Side-chain replacements in a nanobody against a HEAT repeat protein

A largely helical surface that mixes tryptophan rings with amides, acids and arginines poses a chemical problem: a binder must cover nonpolar atoms without depriving the neighbouring polar groups of partners. Here that surface belonged to a HEAT repeat domain-containing protein from Sphingomonadaceae, and the binder was a nanobody (VHH). All structures and binding effects described here were computed, and none was measured.

Target sequence: MQAKEARYLTEEAPLREDLRRLGFSVKWVWDFVNAKENYYVSAVPTLINHLKRPYSDEIREGIARALAIKEARGVAGTAILAVLEEDGLSDQLRWALANTLTTVADRSNKDEIKKLLRVETNKQVADRLNRALKTAVKP

Starting nanobody: QVQLQESGGGLVEAGGSLRLSCLGSGLDVSTYWMGWFRQAPGKEREFVASISSRDGTTNYADSVKGRFTISRDNAKNTVYLQMSSLKPEDTAVYYCAGINRGLILVWGQGTQVTVSS

Folding the sequences together gives this model.
């Protein structure tokens, strides 16, 4: 279909292979985002590992949105925060990372979220980080 | 930047199914009425389905009732349109929209759905 899609499919091959070994056959990580059910809970550690890799923003966004499931709470937050500290991320990726924190942040993430808030200049991203802080302090 | 981006369109045979996605960025899809609209060549854009911000109440155009289902995943900030029993007359560009107080706040870029025999 699209040359851009074909390029991302090639770049994403390491993630697809790791997912295949876990029993997940997907064309790309956005299949998890677009699925009717969150059938991929056992893939959360793999998704976290690949989120830290220097994939293009579109692939990283797909990973971040796929991680927005309740089963990733307390597990995904540290990696998402580490990525948010990187320079040069698009605002769209930063928003998606911050949005996923609203589901997956826990108490151990509180101080780092506050640190990011002090320097965040994008109001929409800051709004998501503020909401994530409220999630982090919930039992 | 507030943005909606549709995906999942393509070519499908009559009787088939497609699932469209509408990704929200900078906009919390749970706090707005979210809707799907479509526009066939040479025709006006028409309403397809909506989901309420308050209680998730759904509404459908008569032409798609029973065949299409709108849904929302708030954690992923994404709205979906599950289309089944597709007909050639469903051929159109499908647009996602965020609605505030009865006015379209933002449109997506659209995704083409083509239903062939």
């Amino acid at each position: 279909m699209q040359a851009k899609e074909a390029r991302y499919l090639t770049e994403e091959a390491p993630l697809r292979e790791d997912l295949r070994r876990l029993g997940f056959s997907v064309k790309w990580v956005w299949d998890f985002v677009n699925a009717k059910e969150n059938y991929y809970v056992s893939a959360v550690p793999t998704l976290i590992n690949h989120l830290k890799r220097p994939y293009s923003d579109e692939i990283r966004e797909g990973i971040a949105r796929a991680l927005a499931i309740k089963e990733a709470r307390g597990v995904a937050g540290t990696a998402i925060l580490a990525v948010l500290e990187e320079d040069g991320l698009s605002d769209q990726l930063r928003w998606a990372l911050a949005n996923t924190l609203t589901t997956v942040a826990d108490r151990s993430n509180k101080d780092e979220i506050k640190k990011l808030l002090r320097v965040e200049t994008n109001k929409q991203v800051a709004d998501r980080l503020n909401r994530a802080l409220k999630t982090a302090v919930k039992p | 930047q507030v943005q909606l981006q549709e995906s999942g369109g393509g070519l499908v045979e009559a009787g088939g199914s497609l699932r469209l996605s509408c990704l929200g960025s900078g906009l919390d899809v749970s706090t707005y009425w979210m809707g799907w609209f479509r526009q066939a060549p040479g025709k006006e854009r028409e309403f397809v389905a909506s989901i309420s911000s308050r209680d998730g109440t759904t509404n459908y155009a008569d032409s798609v009732k029973g065949r299409f289902t709108i849904s929302r995943d708030n954690a992923k900030n994404t709205v979906y349109l599950q289309m089944s029993s597709l007909k050639p007359e469903d051929t159109a560009v499908y647009y996602c929209a965020g609605i505030n107080r009865g006015l379209i706040l933002v449109w997506g870029q659209g995704t083409q759905v083509t239903v062939s025999s």

Residues are numbered sequentially along each chain, without an antibody numbering scheme. The starting model docked mainly through the binder's framework, while Asp28, in the binder's CDR1 loop, formed salt bridges with target Arg128 and Arg131. Each variant was built on and compared with the working design, meaning the best one so far.

1. The binder was changed by p.Gly26Met and p.Asp28Arg, both in CDR1, and predicted binding weakened. Gly26 had only grazed target Trp95 and Gln124. In a shifted pose, Met26 made a backbone hydrogen bond to target Arg65, while Arg28 lay against Trp95 and hydrogen-bonded to Gln124. The salt bridges were gone, as was the contact of binder Ala75 with target Thr103. A positive charge plausibly suited the nearby arginines poorly. The starting sequence remained the working design.

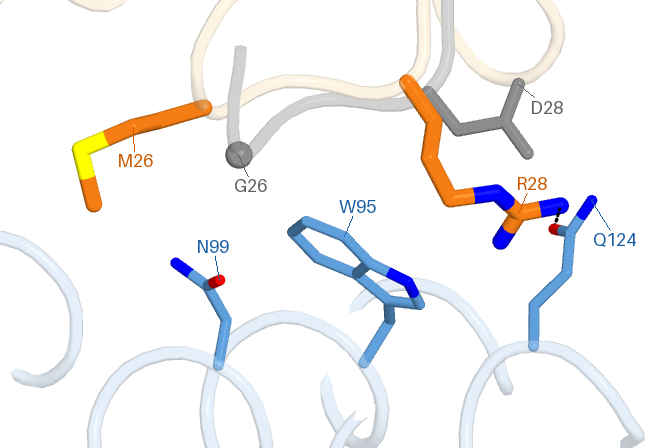
Replacements p.Gly26Met and p.Asp28Arg near target Trp95, Asn99 and Gln124, with the old binder laid onto the new pose (old side chains gray, new ones orange, target residues blue). Each close-up shows one of several predicted models, with close polar atoms joined by dashes; some don't hold up in repeat predictions, and the text doesn't count them.

2. For the variant with p.Gly26Asp and p.Asp28Glu, the interface was predicted to bind worse. Glu28 preserved the salt bridges but came close to the like charge of target Asp127. Asp26 merely brushed target Asp91, Trp95 and Gln124, and binder Gln82 lost contact with target Lys36. Placing acids near acids may have been costly, and the pair was dropped.

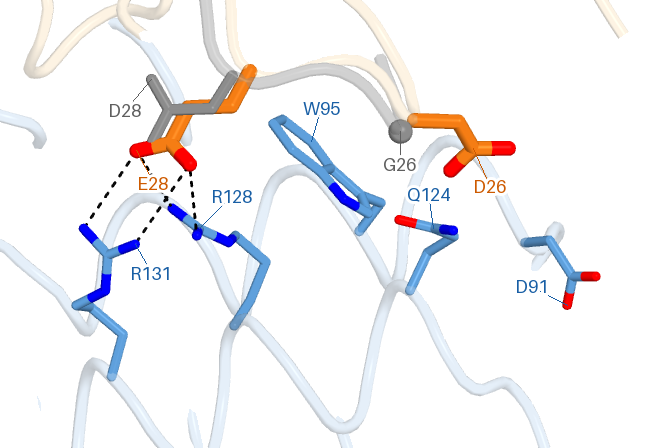
Replacements p.Gly26Asp and p.Asp28Glu beside target Asp91, Trp95, Gln124, Arg128 and Arg131.

3. The predicted affinity of the p.Gly26Asn and p.Leu27Ile variant came out behind that of the working design. Asn26 rested on target Trp95, a fuller contact than glycine had made, and Ile27 skimmed that ring much as leucine had. These contacts did not explain the decline. Neither replacement was kept.

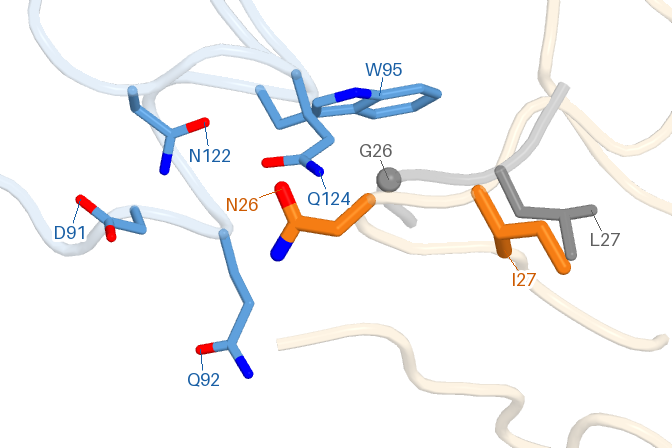
Replacements p.Gly26Asn and p.Leu27Ile with target Asp91, Gln92, Trp95, Asn122 and Gln124.

4. With p.Thr31Arg in CDR1 and p.Thr57Tyr in CDR2, predicted binding got far worse. Neither threonine had held a steady contact with the target, and the variant could not be docked reliably. An indirect effect on loop shape was possible, but the contacts offered no explanation. Both threonines stayed.

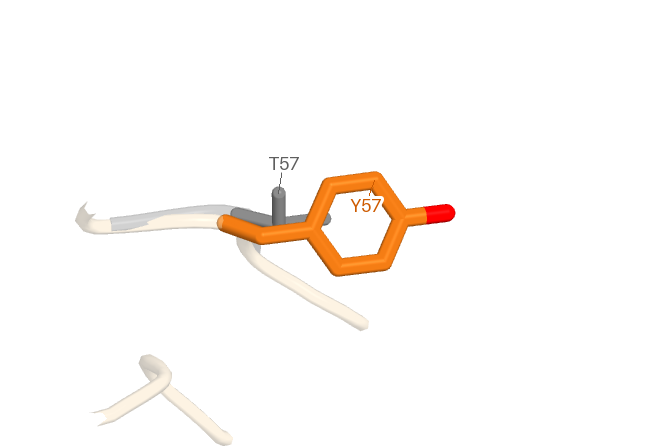
Replacement p.Thr57Tyr, with no target residue close enough to be drawn.

5. The pairing of p.Arg54Gly in CDR2 with p.Ile104Arg in CDR3 pointed to a large loss of predicted affinity. Again the original residues had no consistent partner on the target, and no dependable pose emerged. The cause remained unclear, and the pair was discarded.

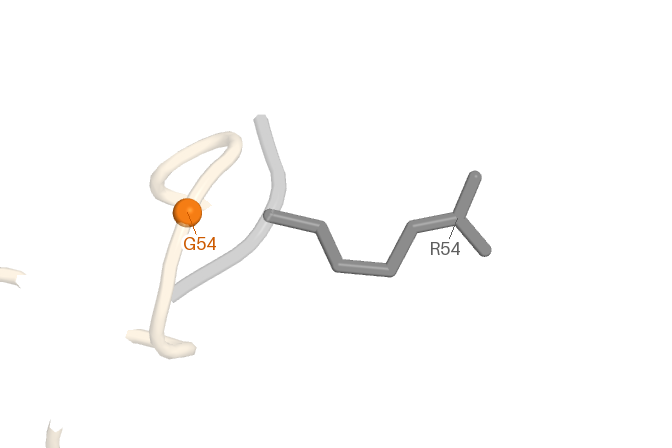
Replacement p.Arg54Gly, with no target residue within drawing range.

6. The binder next received p.Leu27Gly and p.Asp28Tyr, and predicted binding was severely impaired. Leu27 had only skimmed target Trp95, but Asp28 had paired with the arginines. The variant's placement was too uncertain to assign new contacts. A bulky ring in place of the acid, or a loop loosened by glycine, could have been responsible. The working design stood.

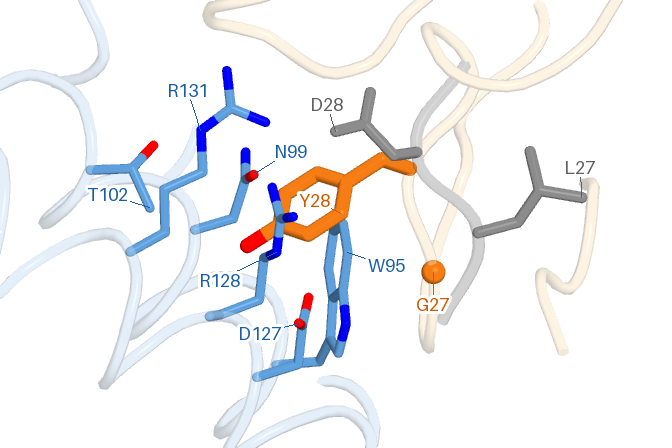
Replacements p.Leu27Gly and p.Asp28Tyr, laid onto the earlier design's pose near target Trp95, Asn99, Thr102, Asp127, Arg128 and Arg131.

7. For the CDR3 variant with p.Asn100Ser and p.Arg101Glu, the modelled interface bound worse. One replacement shortened a polar side chain and the other reversed a charge, but neither position touched the target steadily before or after. The contacts left the loss unexplained, and the variant was set aside.

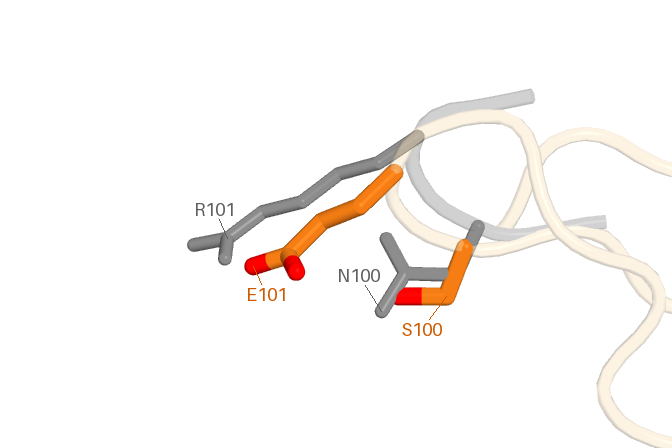
Replacements p.Asn100Ser and p.Arg101Glu, with no target residue near enough to show.

8. Combining p.Gly26Asp with p.Asp28Tyr left predicted affinity behind that of the working design. The binder adopted a different pose, in which the backbone of Asp26 hydrogen-bonded to target Arg65 and Tyr28 leaned on target Trp95 and Gln124. As in the first variant, these new contacts apparently did not make up for the lost salt bridges and the displacement. Nothing was carried forward.

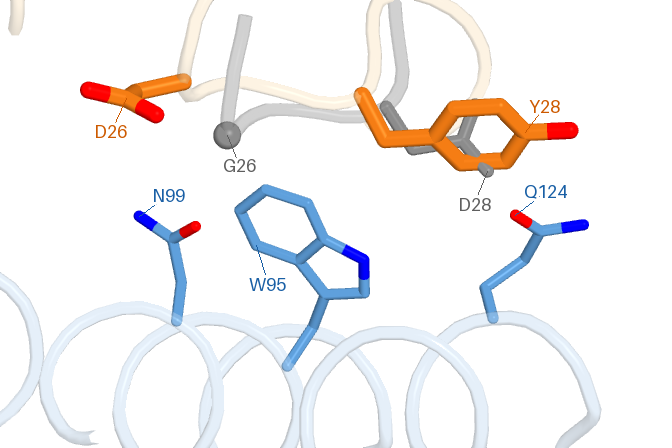
Replacements p.Gly26Asp and p.Asp28Tyr near target Trp95, Asn99 and Gln124, with the old binder laid onto the new pose.

9. With p.Gly26Phe and p.Asp28Trp, predicted binding became much worse. Large aromatic groups replaced both the glycine near target Trp95 and the acid beside the target arginines, and no trustworthy pose resulted. Crowding was a reasonable guess, although it could not be pinned on either ring. The pair was rejected.

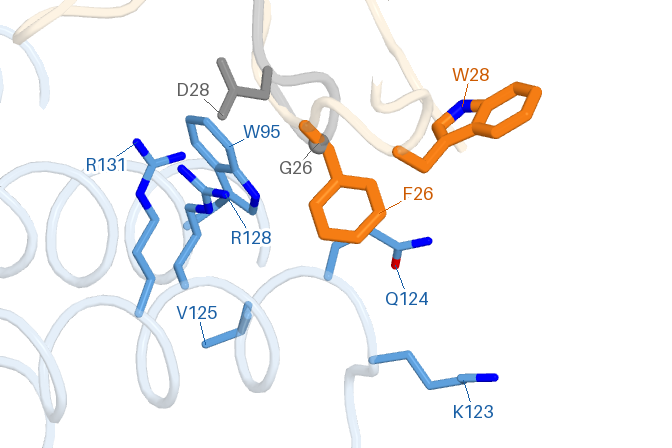
Replacements p.Gly26Phe and p.Asp28Trp, laid onto the earlier design's pose near target Trp95, Lys123, Gln124, Val125, Arg128 and Arg131.

10. The replacements p.Gly26Ala and p.Leu27Ser signalled little change in predicted affinity. Ala26 still only grazed target Trp95 and Gln124, and Ser27 touched Trp95 as lightly as leucine had. Binder Ser25 lost its hydrogen bond to target Arg65 without an evident net cost. A methyl group at position 26 seemed too small to add useful contact, and the working design was unchanged.

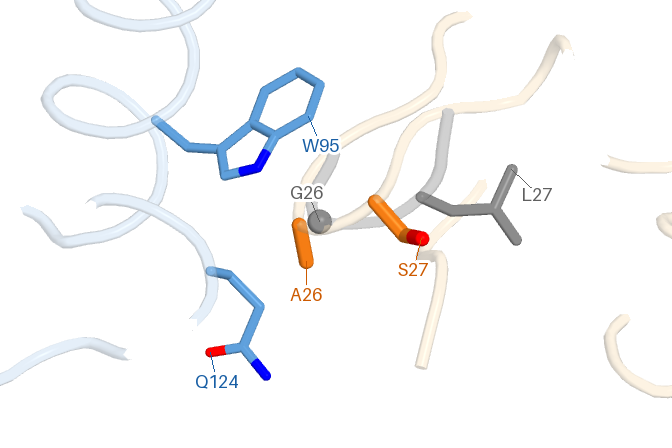
Replacements p.Gly26Ala and p.Leu27Ser beside target Trp95 and Gln124.

11. The binder was changed by p.Gly26Arg and p.Asp28Glu, with essentially no net effect on predicted binding. Arg26 reached far enough to lie against target Trp95 and Gln124, and Glu28 retained the salt bridges. Since Glu28 had also appeared in variant 2, the comparison suggested that arginine suited position 26 better than aspartate did. The variant was not adopted.

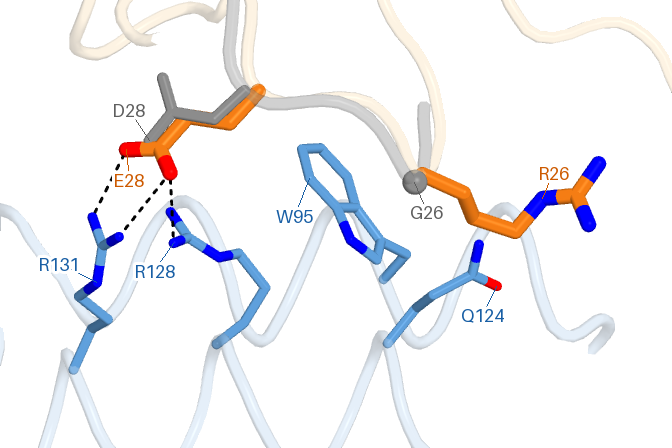
Replacements p.Gly26Arg and p.Asp28Glu with target Trp95, Gln124, Arg128 and Arg131.

12. For the variant with p.Leu27Ile and p.Asp28Ile, the interface was predicted to bind far worse. The lightly contacting leucine and the salt-bridging aspartate both gave way to β-branched side chains, and the binder could not be placed with confidence. Such residues restrict the backbone and may have distorted CDR1, besides removing its acid. The starting sequence was retained.

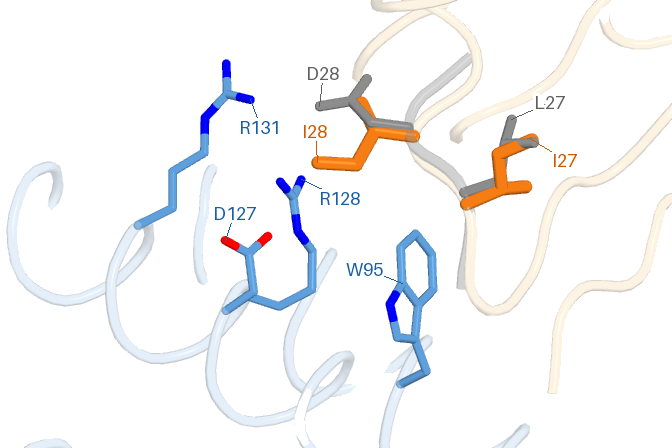
Replacements p.Leu27Ile and p.Asp28Ile, laid onto the earlier design's pose near target Trp95, Asp127, Arg128 and Arg131.

13. The predicted affinity of the p.Gly26Met and p.Leu27Trp variant came out ahead. Where glycine had made only glancing contact, Met26 settled against target Asp91, Gln92, Trp95 and Gln124. Its flexible, nonpolar chain could cover both the indole ring and the carbon stems of the polar residues. Trp27, like leucine, only brushed Trp95, so methionine was the likelier source of the gain, though it was not tested alone. This variant became the working design.

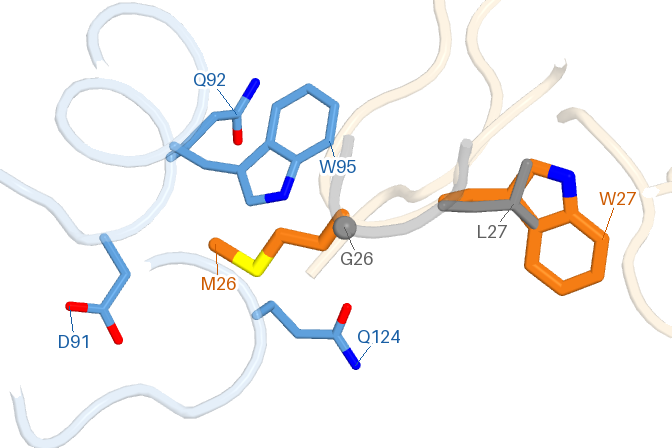
Replacements p.Gly26Met and p.Leu27Trp beside target Asp91, Gln92, Trp95 and Gln124.

14. With p.Met26Trp and p.Trp27Ala, predicted binding stayed about where it was. Trp26 covered the same target residues as methionine, and Ala27 kept the faint contact with Trp95. Binder Ser25 traded its packing against target Gln92 for packing against Trp95. The result suggested that the patch accepted an aromatic ring and that bulk at position 27 was dispensable. Met26 and Trp27 remained in the working design.

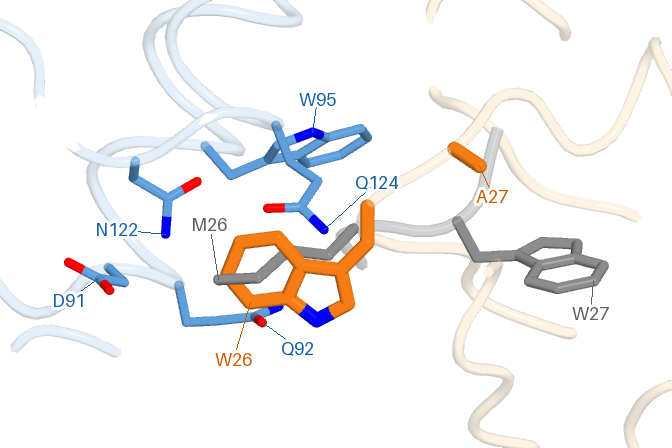
Replacements p.Met26Trp and p.Trp27Ala with target Asp91, Gln92, Trp95, Asn122 and Gln124.

15. Introducing p.Met26Gly together with p.Asn100Ser indicated a loss of predicted affinity. The return to glycine gave up the packing and left only slight contact with target Trp95 and Gln124. Position 100 still had no steady partner. Uncovering the patch was the simplest explanation, but Ser100 had also been present in the weaker variant 7 and may have contributed. Both replacements were dropped.

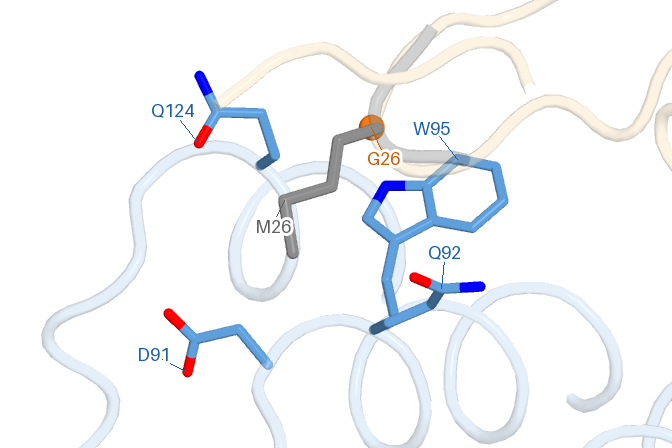
Replacement p.Met26Gly beside target Asp91, Gln92, Trp95 and Gln124.

16. The binder was changed by p.Met26Phe and p.Asp28Ala, and predicted binding was enhanced. Phe26 took over methionine's contacts with target Asp91, Gln92, Trp95 and Gln124, while binder Ser25 no longer nestled against Gln92. Ala28 gave up the salt bridges and only grazed target Trp95 and Arg128. A rigid ring may have fitted the patch more snugly, and exposed salt bridges often contribute little because water competes for the charges. The two effects were not separated, but the contrast with variant 9 suggested that Phe26 was not in itself disruptive. This variant became the working design.

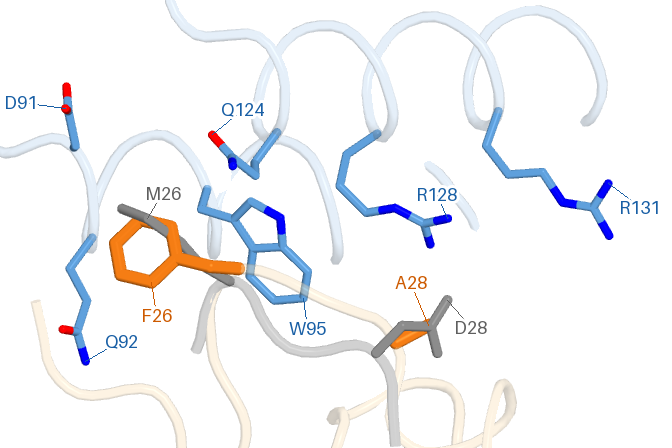
Replacements p.Met26Phe and p.Asp28Ala with target Asp91, Gln92, Trp95, Gln124, Arg128 and Arg131.

That last variant was the best overall. It differed from the start by p.Gly26Phe, p.Leu27Trp and p.Asp28Ala, had a confidently modelled interface, and was predicted to bind far better.

Final nanobody: QVQLQESGGGLVEAGGSLRLSCLGSFWAVSTYWMGWFRQAPGKEREFVASISSRDGTTNYADSVKGRFTISRDNAKNTVYLQMSSLKPEDTAVYYCAGINRGLILVWGQGTQVTVSS

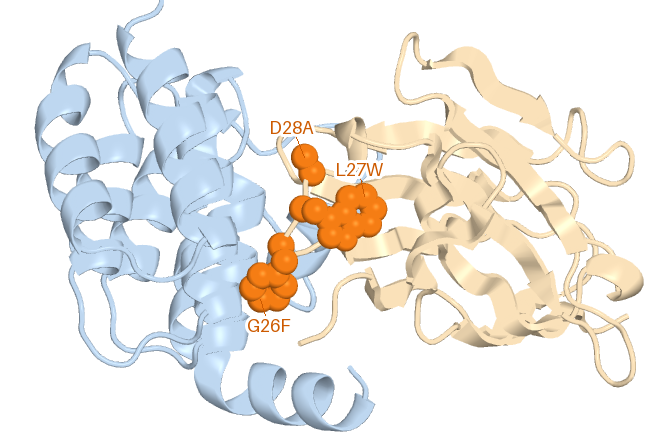
The whole final complex, with the target pale blue, the binder pale orange and the side chains that differ from the start shown as orange spheres.

The predictions favored a binder that kept its framework contacts, although these positions were never varied. Binder Arg19, Ser21 and Tyr80 hydrogen-bonded along the target stretch from Val33 to Ala35. Binder Leu23 lay against target Trp30 and Arg65, and binder Gly24 and Ser25 hydrogen-bonded to Arg65. Binder Lys76 bonded to target Asn38 and Tyr40, binder Ala75 fitted against target Ala68 and Thr103, and binder Asn77 rested on target Trp95.

Within the binder's CDR1, the predictions favored a large hydrophobic side chain at position 26, such as phenylalanine, methionine or tryptophan, covering target Trp95 and its neighbours Asp91, Gln92 and Gln124. Position 27 showed no clear preference. At position 28, alanine served alongside Phe26, and an acid could pair with the target arginines but was not essential. Every variant with arginine, tyrosine, tryptophan or isoleucine at 28 was predicted to bind worse, as were those with aspartate or asparagine at 26 and those that altered CDR2 or CDR3, though each of these changes was tested only as part of a pair.